# Nanobody substitutions against a Dehalococcoidia FeS cluster biogenesis protein

The target was the FeS cluster biogenesis domain-containing protein from Dehalococcoidia bacterium DG_22.

Target sequence: MVTVTDRATQELRNMLAEASPEEGQTLRLVARAEGGFAVGLDQVRGDDKVVEAGGERVLVIASGLAETLEGAVIDVQETETGPKLTIS

Starting nanobody, numbered sequentially along the chain: QVQLQESGGGLVQAGGSLRLSCAASGSISSFYDLGWYRQAPGKEREFVAAIKWDGSTYYADSVKGRFTISRDNAKNTVYLQMNSLKPEDTAVYYCAVSPTETGLLLYWGQGTQVTVSS

Structure prediction before any mutation:
Amino acid sequence: MVTVTDRATQELRNMLAEASPEEGQTLRLVARAEGGFAVGLDQVRGDDKVVEAGGERVLVIASGLAETLEGAVIDVQETETGPKLTIS
Amino acid sequence: QVQLQESGGGLVQAGGSLRLSCAASGSISSFYDLGWYRQAPGKEREFVAAIKWDGSTYYADSVKGRFTISRDNAKNTVYLQMNSLKPEDTAVYYCAVSPTETGLLLYWGQGTQVTVSS
Repeated sequence: MVTVTDRATQELRNMLAEASPEEGQTLRLVARAEGGFAVGLDQVRGDDKVVEAGGERVLVIASGLAETLEGAVIDVQETETGPKLTIS
Repeated sequence: QVQLQESGGGLVQAGGSLRLSCAASGSISSFYDLGWYRQAPGKEREFVAAIKWDGSTYYADSVKGRFTISRDNAKNTVYLQMNSLKPEDTAVYYCAVSPTETGLLLYWGQGTQVTVSS
């Protein structure tokens, strides 16, 4: 199971609102080749792991990636260059 | 909001080449990251290539030596040159940009289909 902190959930809500999603879209977690993660708008799929905040979908994770992240905690850390997702 | 339009996809025989293009509504020089992702049916969207603001390039292991990312600021366009294509390269290819220095938030277009037949 992947855990998302309240702080990360709020930052994801903020980013989602700024991105102006269409109906059925939310942020999708993607892995990067050099390590780390990013998020971008995508349609929700039936086998996604869904993260909600206040009854709103804010993040989806493909089932395969969610399995590799089993037990991980997604948080956010403010940095001099902006907010950064941390996964530990 | 950034608008991105990919083009250059299509059907190609294995071993062939395609060049993808991505036009942006704003200046591409204003973004920290420019790149490409792809998604095959039933698979997760995966990183393909990126070119950073400082000119550094990054590639997924599966495409190193075959794909080349570049940009042309005068034409406001990002390119992906794809050589020695394999059936497993079949996917929808998405142009992606990030205005953030951390690269956290990506914007991507609607994608262009690349189909590689054996």

Every structure and binding outcome here was predicted by computer, and none was measured.

Trial 1. The first substitution was Tyr58 to Glu, in the binder's CDR2, where the tyrosine had rested against the target's Glu34. It was predicted to stabilize binding, and the variant became the template, the best design so far. Glu58 formed a salt bridge with the target's Arg32, despite lying near the like charge of Glu34. The binder's Phe47 also settled against Arg32 and its Lys52 moved away, so the gain may have reflected a better fit around that arginine generally.

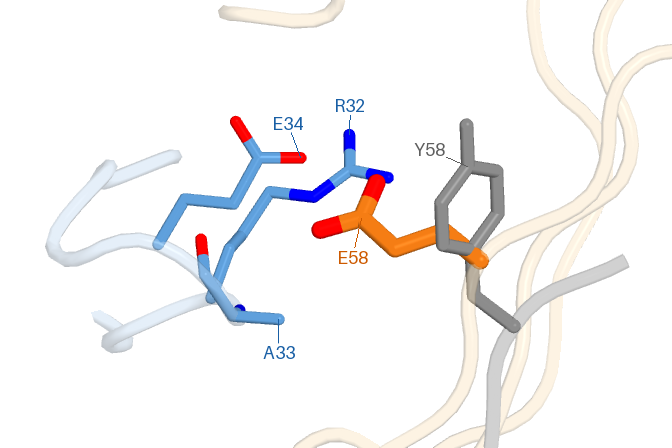
Tyr58 to Glu beside target Arg32, Ala33 and Glu34, with the old side chain gray, the new one orange and target residues blue. Each close-up shows one of several predicted models, with close polar atoms joined by dashes; the text counts only contacts that most of the models share.

Trial 2. The binder's Asp33, in CDR1, had its own salt bridge to the target's Arg32. Carrying Asp33 to Leu, the binder was predicted to match the template, which was kept. Leucine only grazed Arg32, but new hydrogen bonds may have compensated: from binder Tyr37 to the backbone of target Ala31, and from the backbone of binder Thr102 to Arg32.

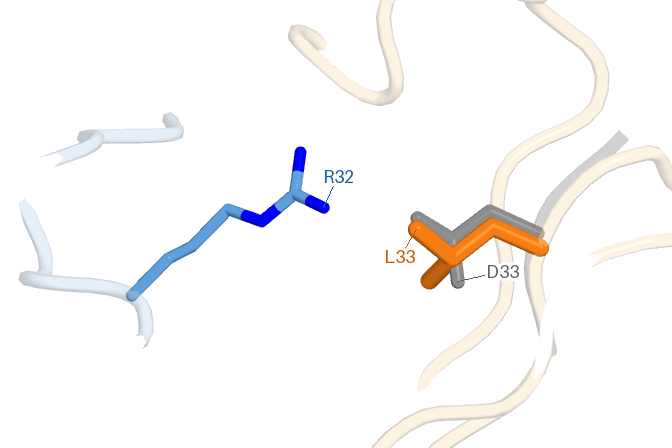
Asp33 to Leu with the target's Arg32.

Trial 3. In CDR3, the binder's Thr102 lay against the target's Thr81 and Gly82 and hydrogen-bonded to the backbone of Pro83. Changing Thr102 to Ser left predicted binding essentially untouched, so threonine stayed. Serine kept the hydrogen bond and lost the packing, suggesting that threonine's methyl group added little.

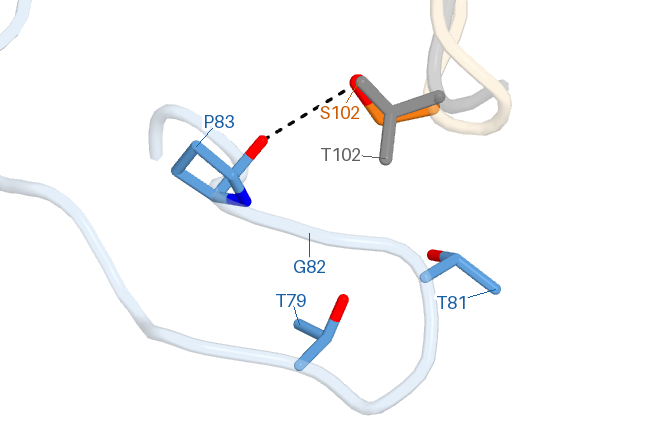
Thr102 to Ser beside target Thr79, Thr81, Gly82 and Pro83.

Trial 4. Tyr59 to His replaced a CDR2 residue that only brushed the target's Ala33. It had no appreciable effect on computed binding and was not kept. Histidine made no lasting contact, as might be expected at the edge of an interface.

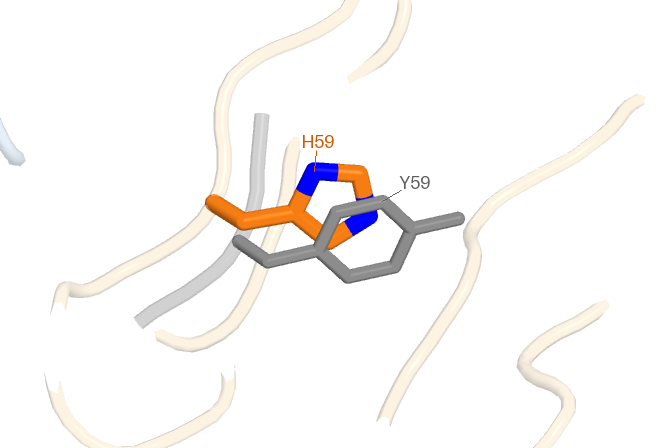
Tyr59 to His, with no target residue near enough to draw.

Trial 5. This variant combined Glu58 to Tyr, Tyr59 to Leu and Leu106 to Phe. Glu58 had paired with the target's Arg32, and Tyr59 had grazed Ala33. Leu106, in CDR3, had packed against the target's Ala38 and shared a backbone hydrogen bond with Val39. The variant was predicted to be a far weaker binder and was dropped. It had no reliably modelled position on the target. Phenylalanine may have crowded the backbone pairing, but no single substitution could be blamed.

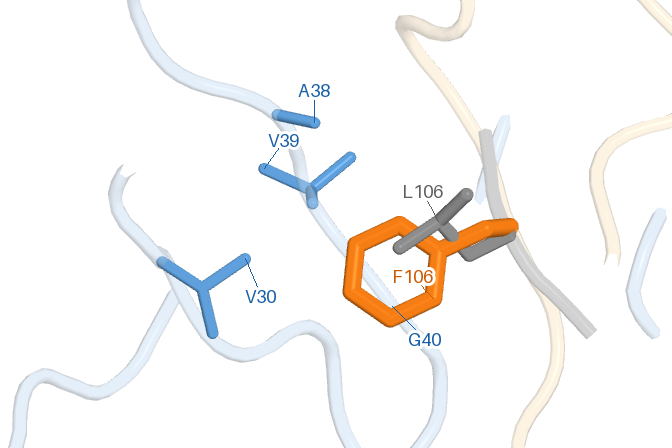
Leu106 to Phe beside target Val30, Ala38, Val39 and Gly40.

Trial 6. Glu58 to Ile, Tyr59 to Met and Leu104 to Tyr were evaluated together. The first two replaced the same partners of target Arg32 and Ala33. Leu104, in CDR3, had nestled among the target's Met15, Val39, Pro83 and Leu85, its backbone bonded to that of Val39. Predicted binding fell far below the template's, and the variant was discarded. No dependable pose emerged. Tyrosine may have been too large and polar for that hydrophobic pocket, though its effect was not isolated.

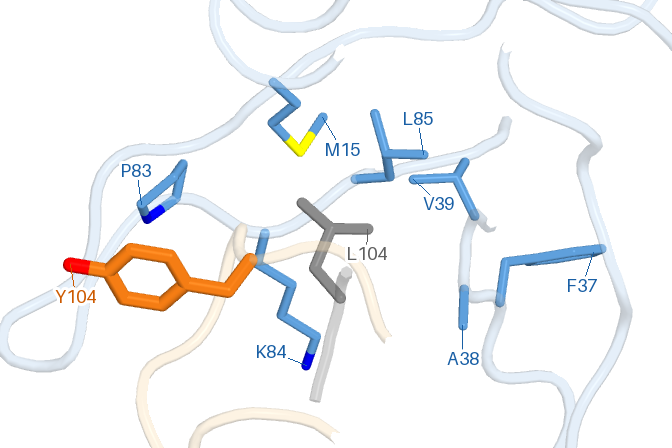
Leu104 to Tyr, overlaid on the template's pose, with target Met15, Phe37, Ala38, Val39, Pro83, Lys84 and Leu85.

Trial 7. Asp33 to Arg reversed the charge of a binder residue paired with the target's Arg32. It was predicted to be strongly destabilizing for binding and was rejected. The complex could not be modelled with confidence. Since leucine had been tolerated here, the likely problem was a long, positive side chain facing another arginine, more than the lost salt bridge.

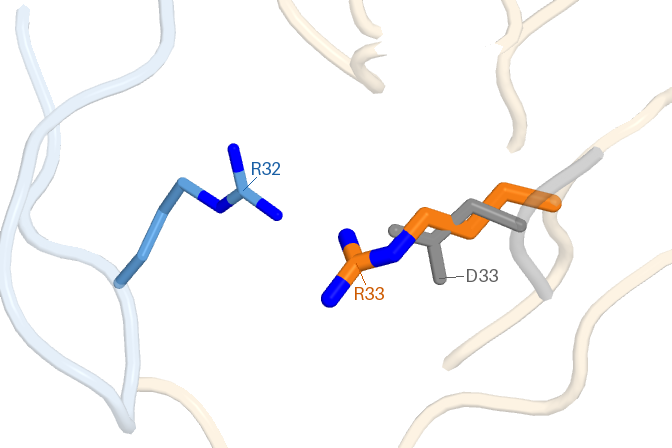
Asp33 to Arg with the target's Arg32.

Trial 8. Glu58 to Met removed the binder charge that sat between the target's Arg32 and Glu34. The modelled interaction was about as strong as the template's, so glutamate stayed. Methionine packed against target Ala33, while binder Tyr37 gained a hydrogen bond to Arg32. Apparently a flexible, unbranched side chain could serve here without a charge.

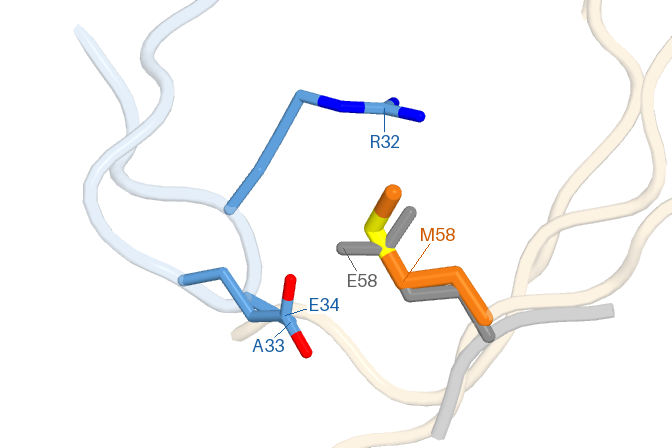
Glu58 to Met beside target Arg32, Ala33 and Glu34.

Trial 9. The binder's Pro99, in CDR3, had no steady contact with the target. With Pro99 to Lys, predicted binding improved, giving a new template. Lysine made no steady contact either. However, the backbone of binder Gly103 bonded to target Arg32 and binder Leu105 packed against target Glu18, while Glu58 lost its salt bridge. Removing the rigid proline may have let the loop settle differently.

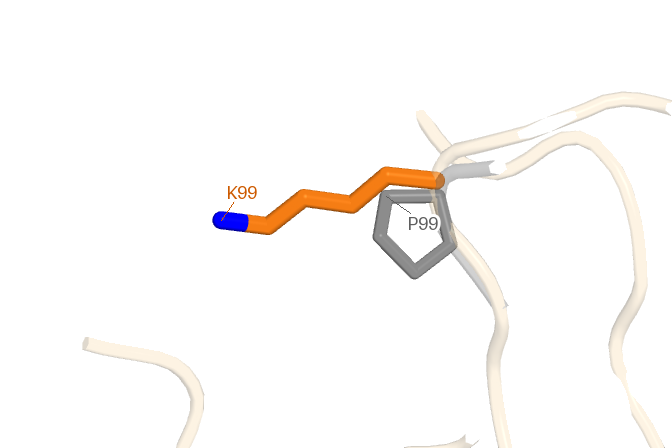
Pro99 to Lys, with no target residue within drawing range.

Trial 10. Thr102 to Ser was tried on this template, where the binder's threonine touched target Thr81, Gly82 and Pro83 and bonded to the Pro83 backbone. It made no real difference to predicted binding and was set aside. Serine still touched Gly82 but traded the Pro83 bond for a backbone bond with Thr81, and binder Leu105 reached target Ala19. The gains and losses seemingly balanced.

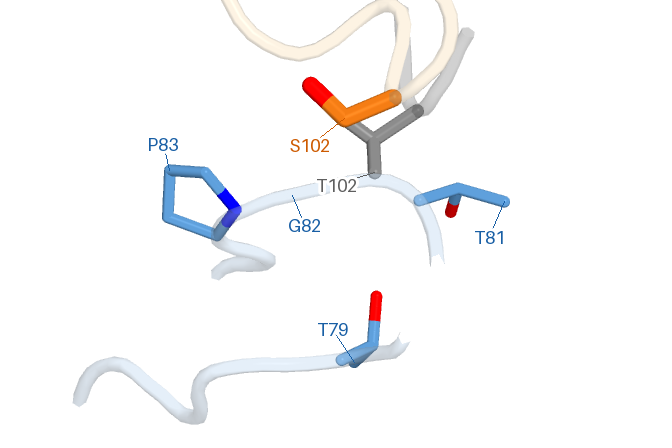
Thr102 to Ser near target Thr79, Thr81, Gly82 and Pro83.

Trial 11. The Tyr32 to Pro variant altered a binder CDR1 residue that had no stable hold on the target. It was predicted to be the stronger binder and became the template. Proline also stayed clear of the target, but Glu58 regained its salt bridge to Arg32, and binder Glu44 formed one with target Arg45. Against that, binder Lys52 moved near Arg32 again, and hydrogen bonds from Glu44 and Gly103 disappeared. The effect was presumably indirect, perhaps through a stiffer CDR1.

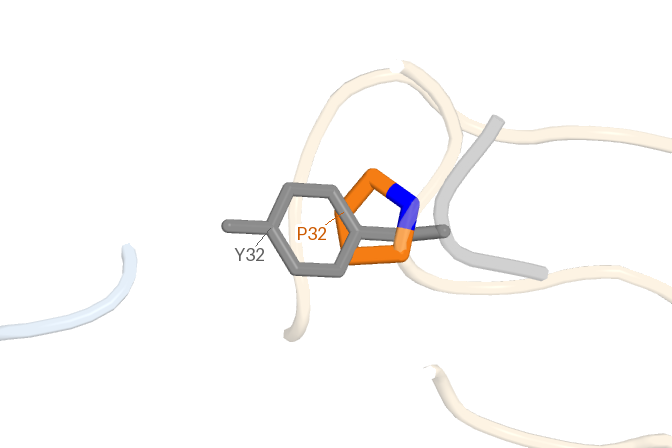
Tyr32 to Pro, with no target residue close enough to show.

Trial 12. Tyr59 to Ala removed the binder ring that skimmed the target's Ala33. This variant was computed to bind about as strongly as the template and was not adopted. Alanine made no persistent contact, further evidence that the ring contributed little.

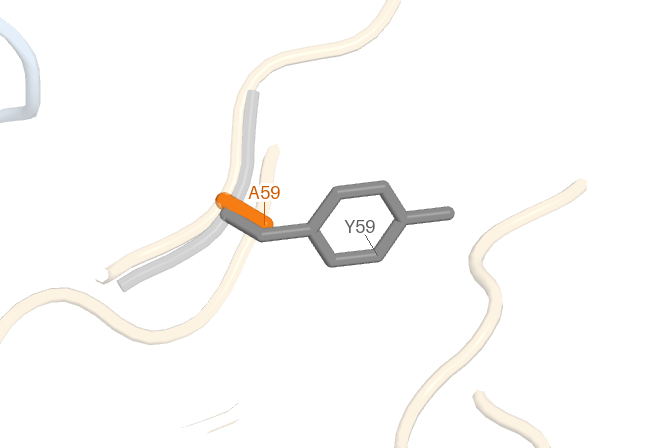
Tyr59 to Ala, with no target residue in drawing range.

Trial 13. Thr102 to Ser was made again, with the binder's threonine still engaging the target's loop from Thr81 to Pro83. This time the prediction was stabilizing, and serine entered the template. It hydrogen-bonded to the backbones of both Thr81 and Pro83 and packed against Thr81, Gly82 and Lys84. Binder Glu101 also gained a backbone bond with Thr81, and Leu104 reached target Ala38. The benefit of the smaller residue seemed to depend on context, as Pro32 was the only difference from trial 10.

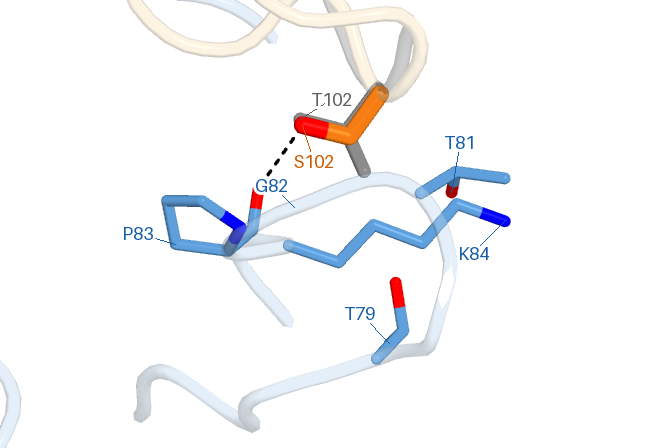
Thr102 to Ser beside target Thr79, Thr81, Gly82, Pro83 and Lys84.

Trial 14. Phe31 to Tyr, Leu34 to Met and Ser102 to Ala were made together in the binder. The first two, in CDR1, had no steady target contacts, while Ser102 had held the loop around the target's Thr81. The modelled interaction was stronger than the template's, and all three were carried forward. Tyr31 and Met34 remained off the interface. Ala102 kept the backbone bond to Thr81 and the packing on Thr81 and Gly82, but let go of Pro83 and Lys84. The hydroxyl appeared dispensable, though the contacts did not explain the gain or single out its source.

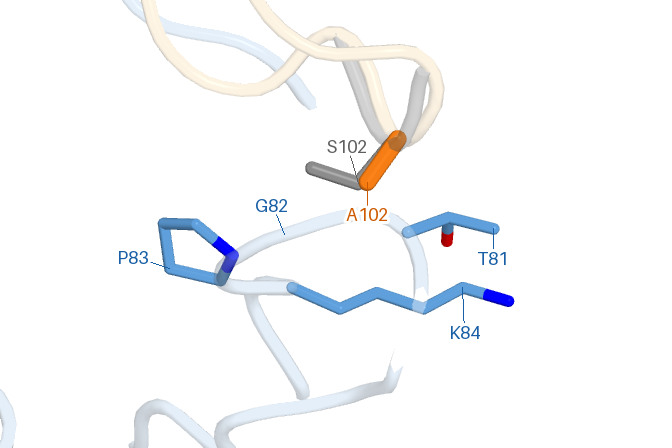
Ser102 to Ala beside target Thr81, Gly82, Pro83 and Lys84.

Trial 15. The binder's Gly103, in CDR3, lightly touched the target's Arg32 and Ala38. With Gly103 to Ile, predicted binding was severely compromised, so glycine stayed. Isoleucine packed against target Glu11, Met15, Pro83 and Lys84 and made a backbone bond with Pro83. Meanwhile, binder Glu101 lost its hold on Thr81, and Glu44 lost its salt bridge. The branched side chain probably forced the loop into a shape that cost more than the new contacts repaid.

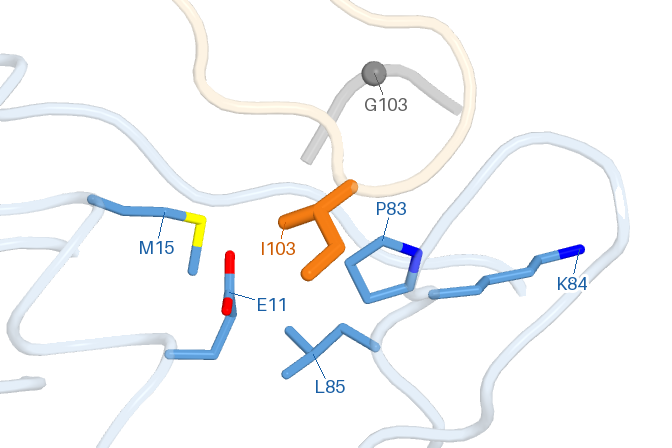
Gly103 to Ile, with the old binder overlaid on the new pose, beside target Glu11, Met15, Pro83, Lys84 and Leu85.

Trial 16. Glu101 to Tyr changed a CDR3 residue that packed against the target's Thr81 and paired with its backbone. It had little effect on predicted binding and was not retained. Tyrosine preserved both interactions, and binder Leu104 also touched target Val76. The backbone probably mattered more here than the side chain.

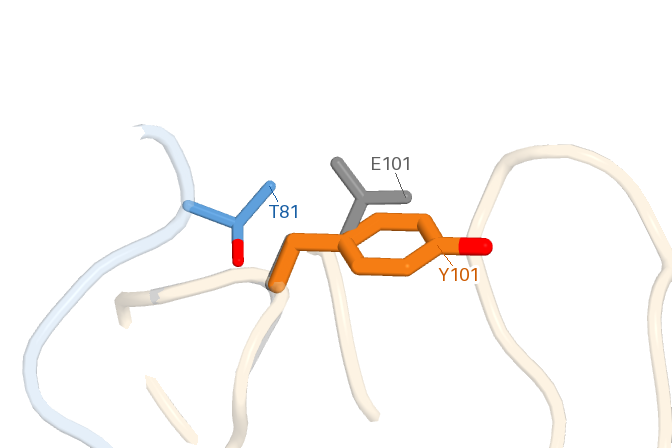
Glu101 to Tyr with the target's Thr81.

Trial 17. The Leu105 to Thr variant shortened a CDR3 side chain that lay against Met15 and Glu18 on the target's helix. It was predicted to be a much weaker binder and was rejected. Threonine lost the helix and merely grazed target Val39. Hydrogen bonds from binder Tyr107 to Glu18 and from Glu101 to Thr81 vanished too, suggesting that leucine's hydrophobic reach had helped seat the whole loop.

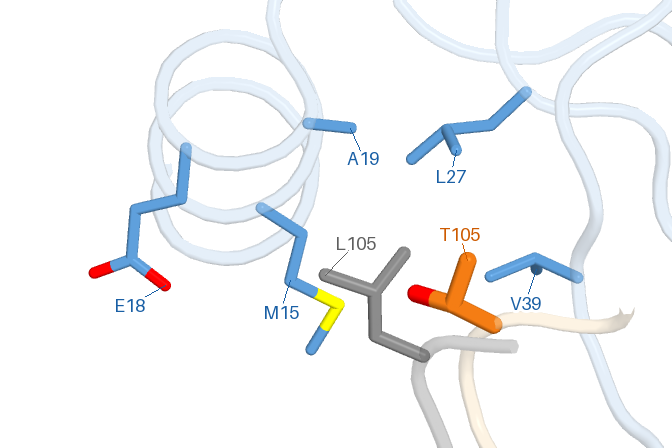
Leu105 to Thr beside target Met15, Glu18, Ala19, Leu27 and Val39.

The best design came from trial 14. It differed from the start at Tyr31, Pro32, Met34, Glu58, Lys99 and Ala102, and was predicted to bind far better, with a confidently modelled interface.

Final sequence: QVQLQESGGGLVQAGGSLRLSCAASGSISSYPDMGWYRQAPGKEREFVAAIKWDGSTEYADSVKGRFTISRDNAKNTVYLQMNSLKPEDTAVYYCAVSKTEAGLLLYWGQGTQVTVSS

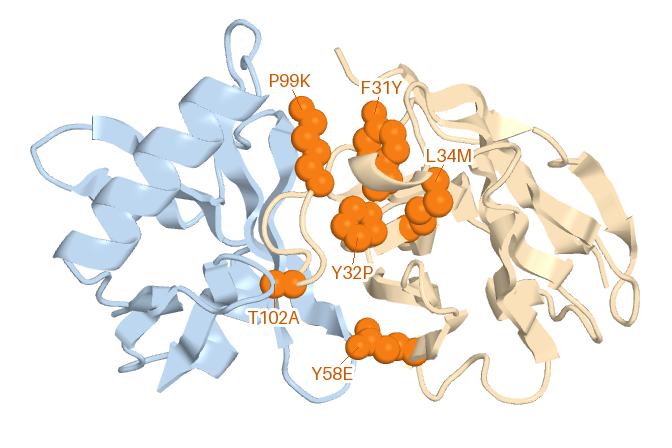
The final complex, with the target pale blue, the binder pale orange and side chains that differ from the start as orange spheres.

The predictions favored a binder anchored by CDR3, with Leu104 in the pocket around the target's Met15, Pro83 and Leu85, and both Leu104 and Leu106 pairing with the Val39 backbone. Larger aromatics at those positions fared badly, though they were only tried alongside other substitutions. The target's helix favored hydrophobic Leu105 over a short polar residue, with Tyr107 bonding to Glu18. Binder positions 101 and 102 paired with the Thr81 backbone: 101 accepted glutamate or tyrosine, while 102 suited serine or alanine. Position 103 was better left as glycine than given a branched side chain.

Around the target's Arg32, the predictions favored acidic or flexible neutral residues at binder positions 33 and 58, and argued against arginine at 33. The framework completed the interface, with Tyr37 and Trp108 against target Val30, Phe47 against Arg32 and Ala33, and Glu44 paired with Arg45, although none of these was varied. Binder position 59 was tolerant, while Pro32 and Lys99 improved predicted binding without steadily touching the target, probably by shaping the loops.